A helical surface that mixes exposed aromatic and aliphatic side chains with many lysines and arginines poses a double problem: a binder must cover the nonpolar groups while accommodating the charges around them. Such a site, on small ribosomal subunit protein uS4 of Anaeromyxobacter dehalogenans, was the target of an 80-residue minibinder. All structures and binding effects were computed estimates and await experimental confirmation.

Target sequence: MARYSESVCRLCRRENLKMYLKGDRCYTDKCAIERRPYPPGQHGQGRTKFSEYGVQLREKQKVKRMYGLLEAGFRHAYQNAAAAKGKTGENLLQTLELRLDNVVFRLGFADTRNEARQLVRHGHFKVNGRKVNIPSYLCRPGDKVELKDRSKKVVRITEALEAVDRRGVPAWLDLDKGGFKGTVKTSPAREDITMPIQEQLIVELYSK

Starting binder, the initial running best: GLAAFARIDPGRVRLTRSLLRSVRRYSRDYGAPRRLRRAHRRFRRRYVDGRPRERDADRFQDDLLELIDLFLAFRRARAA

The first variant combined Tyr26Glu in binder helix 2 with Arg75Leu in helix 4. The tyrosine had rested on target Leu17, while the arginine had only grazed the surface. Carrying both changes, the binder was predicted to be essentially unchanged in binding. In a shifted pose, Glu26 met target His43 and Leu75 met target Arg47, apparently exchanging one set of peripheral contacts for another.

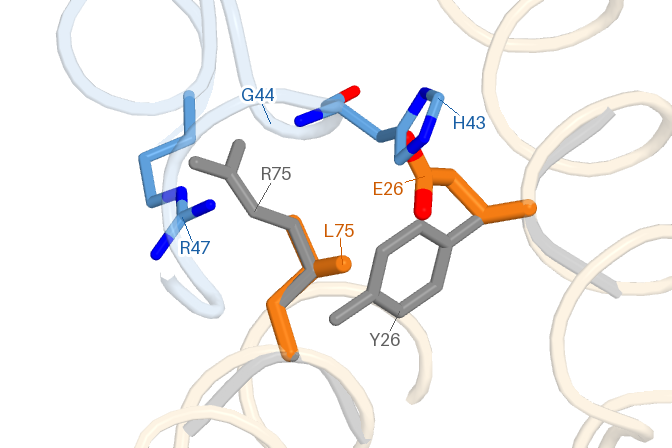
Arg75Leu and Tyr26Glu near target His43, Gly44 and Arg47, with old side chains gray, new ones orange and target residues blue. Dashes in these pictures mark polar contacts in a single prediction; the description keeps to bonds found in a majority of the models.

Asp29Glu and Gln61Phe replaced an aspartate that brushed target Met19 and a glutamine hydrogen-bonded to target Lys60, Lys64 and Glu71. Their computed effect on binding was neutral. Phe61 retained the packing against target Leu57 and Glu71, and Glu29 found no partner, suggesting that the hydrogen bonds were replaceable.

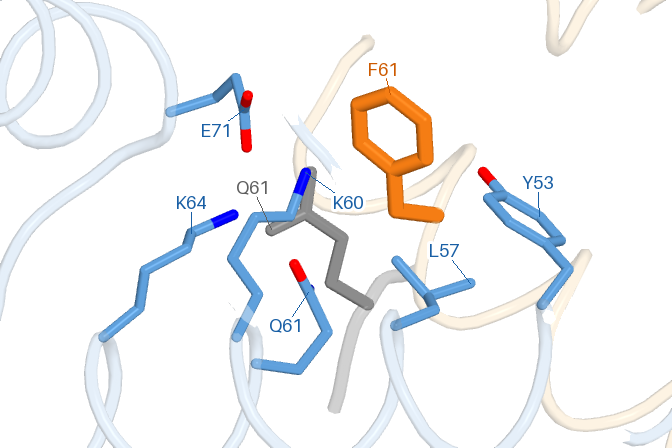
Binder Gln61Phe with target Leu57, Lys60, Lys64 and Glu71.

Leu65Glu altered a helix 4 leucine that lay across target Gly54, Leu57 and Arg58. In the model, this variant engaged the target less strongly than the running best did. The binder adopted a different pose, with Glu65 salt-bridged to target Lys64 but close to the like charge of target Glu71. The ion pair probably could not repay the loss of nonpolar packing, and a carboxylate would have been costly to bury in the original position.

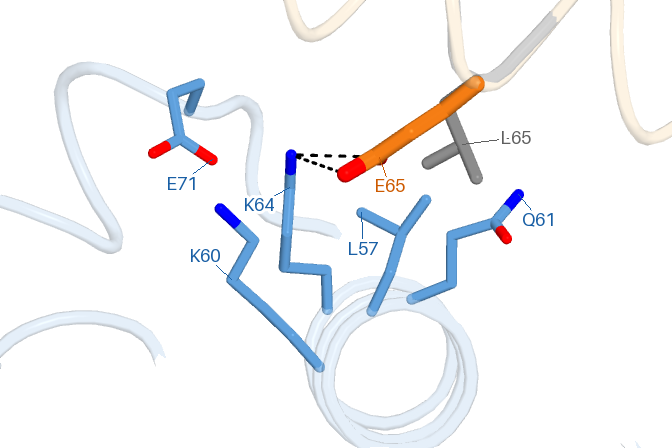
Leu65Glu with target Leu57, Gln61, Lys64 and Glu71.

Ser22Gly and Leu72Trp changed two residues touching target Phe50, the leucine also reaching target Ser51. With this pair, the binder was greatly impaired in predicted binding. Gly22 made no lasting contact, Trp72 lay against target Arg47 instead, and binder Ser18 and Leu64 also lost contacts. Glycine may have destabilized helix 2, or the indole may have been too bulky for the leucine's place; the two explanations could not be separated.

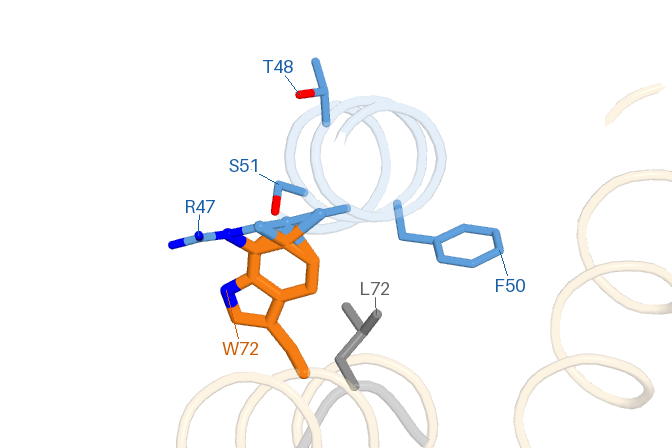
Leu72Trp with target Arg47, Phe50 and Ser51.

Arg12Leu removed an arginine that hydrogen-bonded to target Tyr53 and approached target Lys60, while Leu19Phe enlarged a residue lying on target Phe50. The modelled effect was neutral. Leu12 scarcely reached the tyrosine, and Phe19 kept the leucine's partner. Either both changes were tolerated or their effects cancelled.

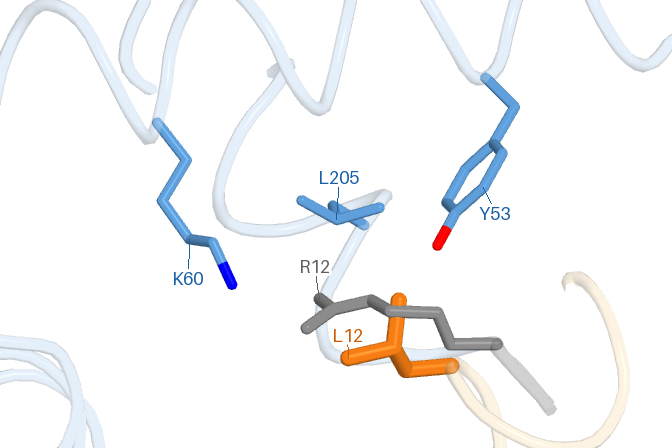
Arg12Leu with target Tyr53, Lys60 and Leu205.

Ser18Ala deleted the hydroxyl of a serine that hydrogen-bonded to target Lys49 and touched target Phe50. The variant was expected to engage the target about as strongly as the running best did. Alanine preserved the contact with the ring, so the hydrogen bond probably contributed little, as is common where water competes.

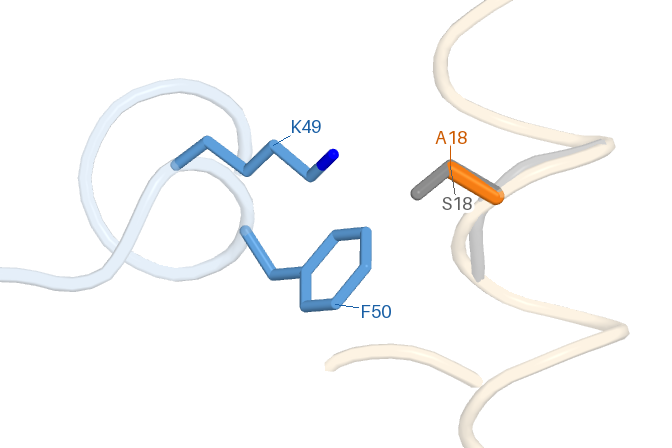
Ser18Ala with target Lys49 and Phe50.

Leu15Phe replaced a helix 2 leucine set among target Lys49, Phe50 and Tyr53. Carrying this change, the binder was improved in predicted binding and became the running best. Phe15 contacted both aromatic residues but no longer the lysine, and several contacts elsewhere lapsed as the pose moved. The broad phenyl ring plausibly fitted the two target rings better than a branched side chain had.

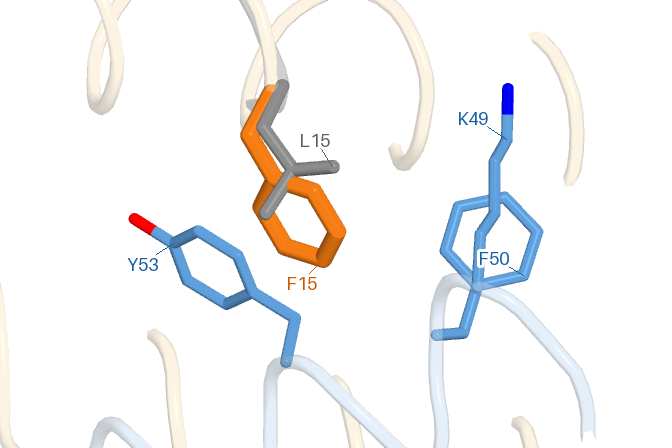
Leu15Phe with target Lys49, Phe50 and Tyr53.

On this background, Ser22Glu altered the serine beside target Phe50, and Phe74Trp a residue with no persistent partner. The computed effect was neutral. Glu22 still lay against the target ring, presumably through its methylene groups, while Trp74 remained off the interface.

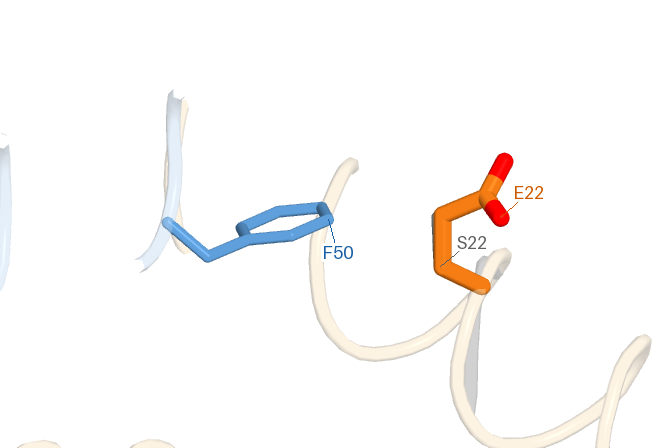
Ser22Glu with target Phe50.

Ala77Trp enlarged a helix 4 residue that had stood clear of the target. The variant was predicted to bind about as strongly as the running best. Trp77 reached target Cys31, Ala32 and Ile33 and hydrogen-bonded to the cysteine's backbone. The contacts did not explain why this added surface brought no gain.

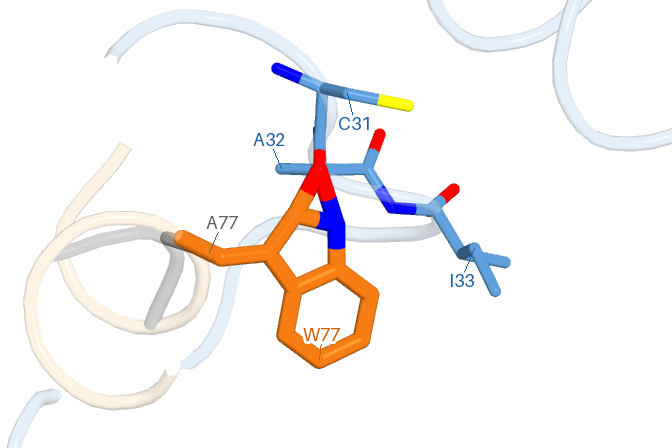
Ala77Trp with target Cys31, Ala32 and Ile33.

Phe74Tyr added a hydroxyl to a ring that lacked stable target contact. The binder was essentially unchanged in modelled binding. Polar contacts appeared elsewhere, but Tyr74 itself engaged nothing, consistent with a position outside the interface.

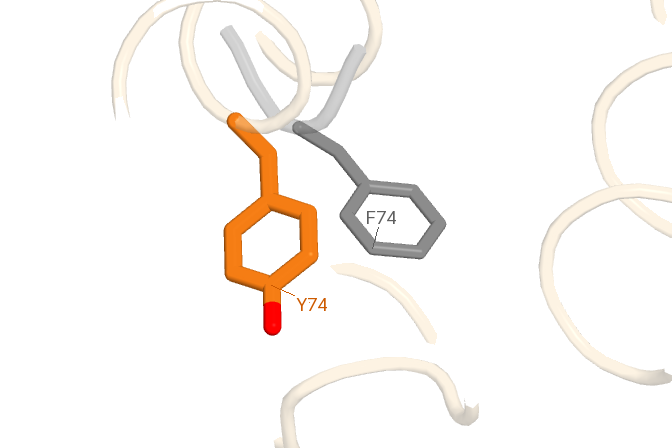
Phe74Tyr, with no target residue near enough to be drawn.

Asp29Arg and Ala57Ile changed an aspartate then without a partner and an alanine that touched target Glu71. Their predicted effect was positive, and both were carried forward. Ile57 packed against the same glutamate, whereas Arg29 stayed unengaged. In the adjusted pose, binder Gln61 regained a hydrogen bond to target Lys64, and binder Arg12 left the vicinity of target Lys60 and bonded to the backbone of target Leu205. Fuller packing by isoleucine was a plausible cause, although neither change was tested alone.

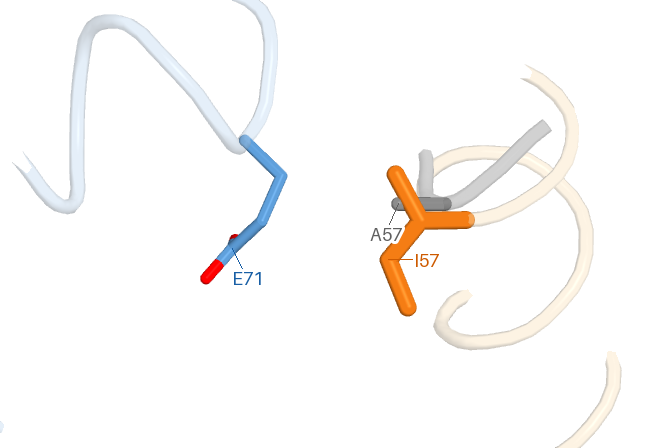
Ala57Ile with target Glu71.

Arg12Glu and Arg78Leu removed two positive charges. Arg12 had bonded to target Tyr53 and Leu205 while lying near target Arg75, and Arg78 had made no lasting contact. The variant engaged the target slightly more strongly in the model than the running best did, and replaced it. Glu12 kept the hydrogen bond and packing with the tyrosine, while Leu78 only skimmed target Tyr38. Reduced repulsion from a basic target, through either change, may have accounted for the small gain.

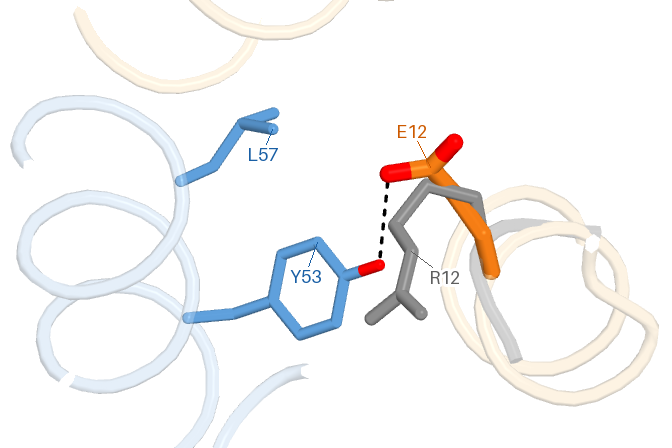
Arg12Glu with target Tyr53 and Leu57.

Glu12Val replaced that glutamate on target Tyr53, and Arg76Asp reversed the charge of an unengaged residue. Carrying both, the binder was slightly impaired in computed binding. Val12 hardly met the tyrosine, although Asp76 formed a salt bridge with target Arg47. The diminished tyrosine contact may have mattered, or the low helix propensity of both new residues.

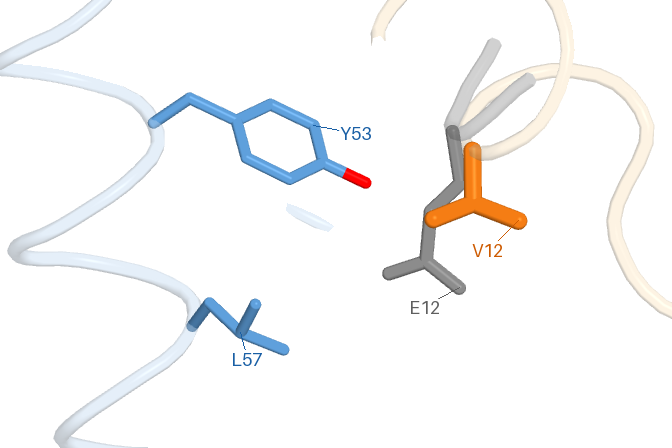
Glu12Val with target Tyr53 and Leu57.

Glu12Met and Asp62His replaced residues hydrogen-bonded to target Tyr53 and target Gln61, respectively. The predicted effect was neutral. Both bonds disappeared and Met12 only brushed the tyrosine, while binder Arg25 gained a possibly compensating salt bridge with target Glu15. The bond to the tyrosine therefore seemed dispensable, and its loss an incomplete explanation for the valine variant.

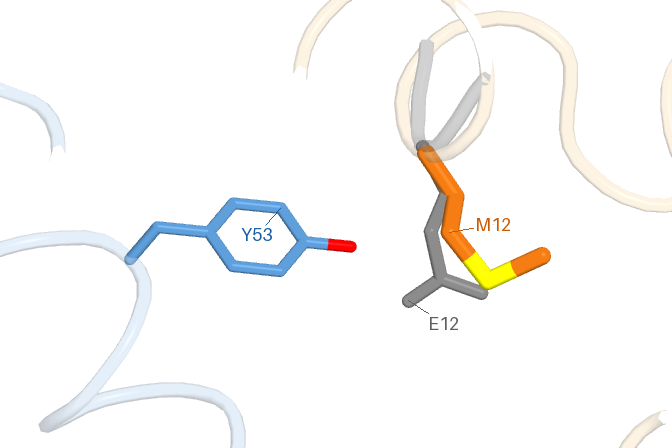
Glu12Met with target Tyr53.

The best design overall carried Leu15Phe, Asp29Arg, Ala57Ile, Arg12Glu and Arg78Leu. Its predicted binding was far better than that of the start, and its interface was modelled with confidence.

Final sequence: GLAAFARIDPGEVRFTRSLLRSVRRYSRRYGAPRRLRRAHRRFRRRYVDGRPRERDIDRFQDDLLELIDLFLAFRRALAA

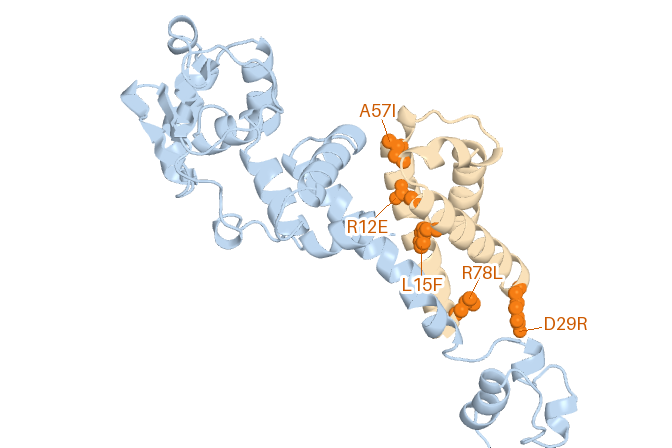
The final complex, with the target pale blue, the binder pale orange and side chains differing from the start as orange spheres.

Taken together, the predictions favored a nonpolar core contributed by two binder helices. An aromatic residue at position 15 suited target Phe50 and Tyr53, supported by binder Leu19, Phe71 and Leu72, while binder Leu64, Leu65 and Ile68 covered target Gly54 and Leu57. At the rim, binder Asp9, Asp58 and Asp69 paired with target Arg75, Lys64 and Arg58, respectively. Isoleucine at binder position 57 and, more weakly, glutamate at 12 were favored, each as part of a pair of changes. Individual hydrogen bonds and added peripheral contacts appeared to matter less. The predictions disfavored an acidic residue at binder position 65, glycine at 22 combined with tryptophan at 72, and, mildly, valine at 12 combined with aspartate at 76.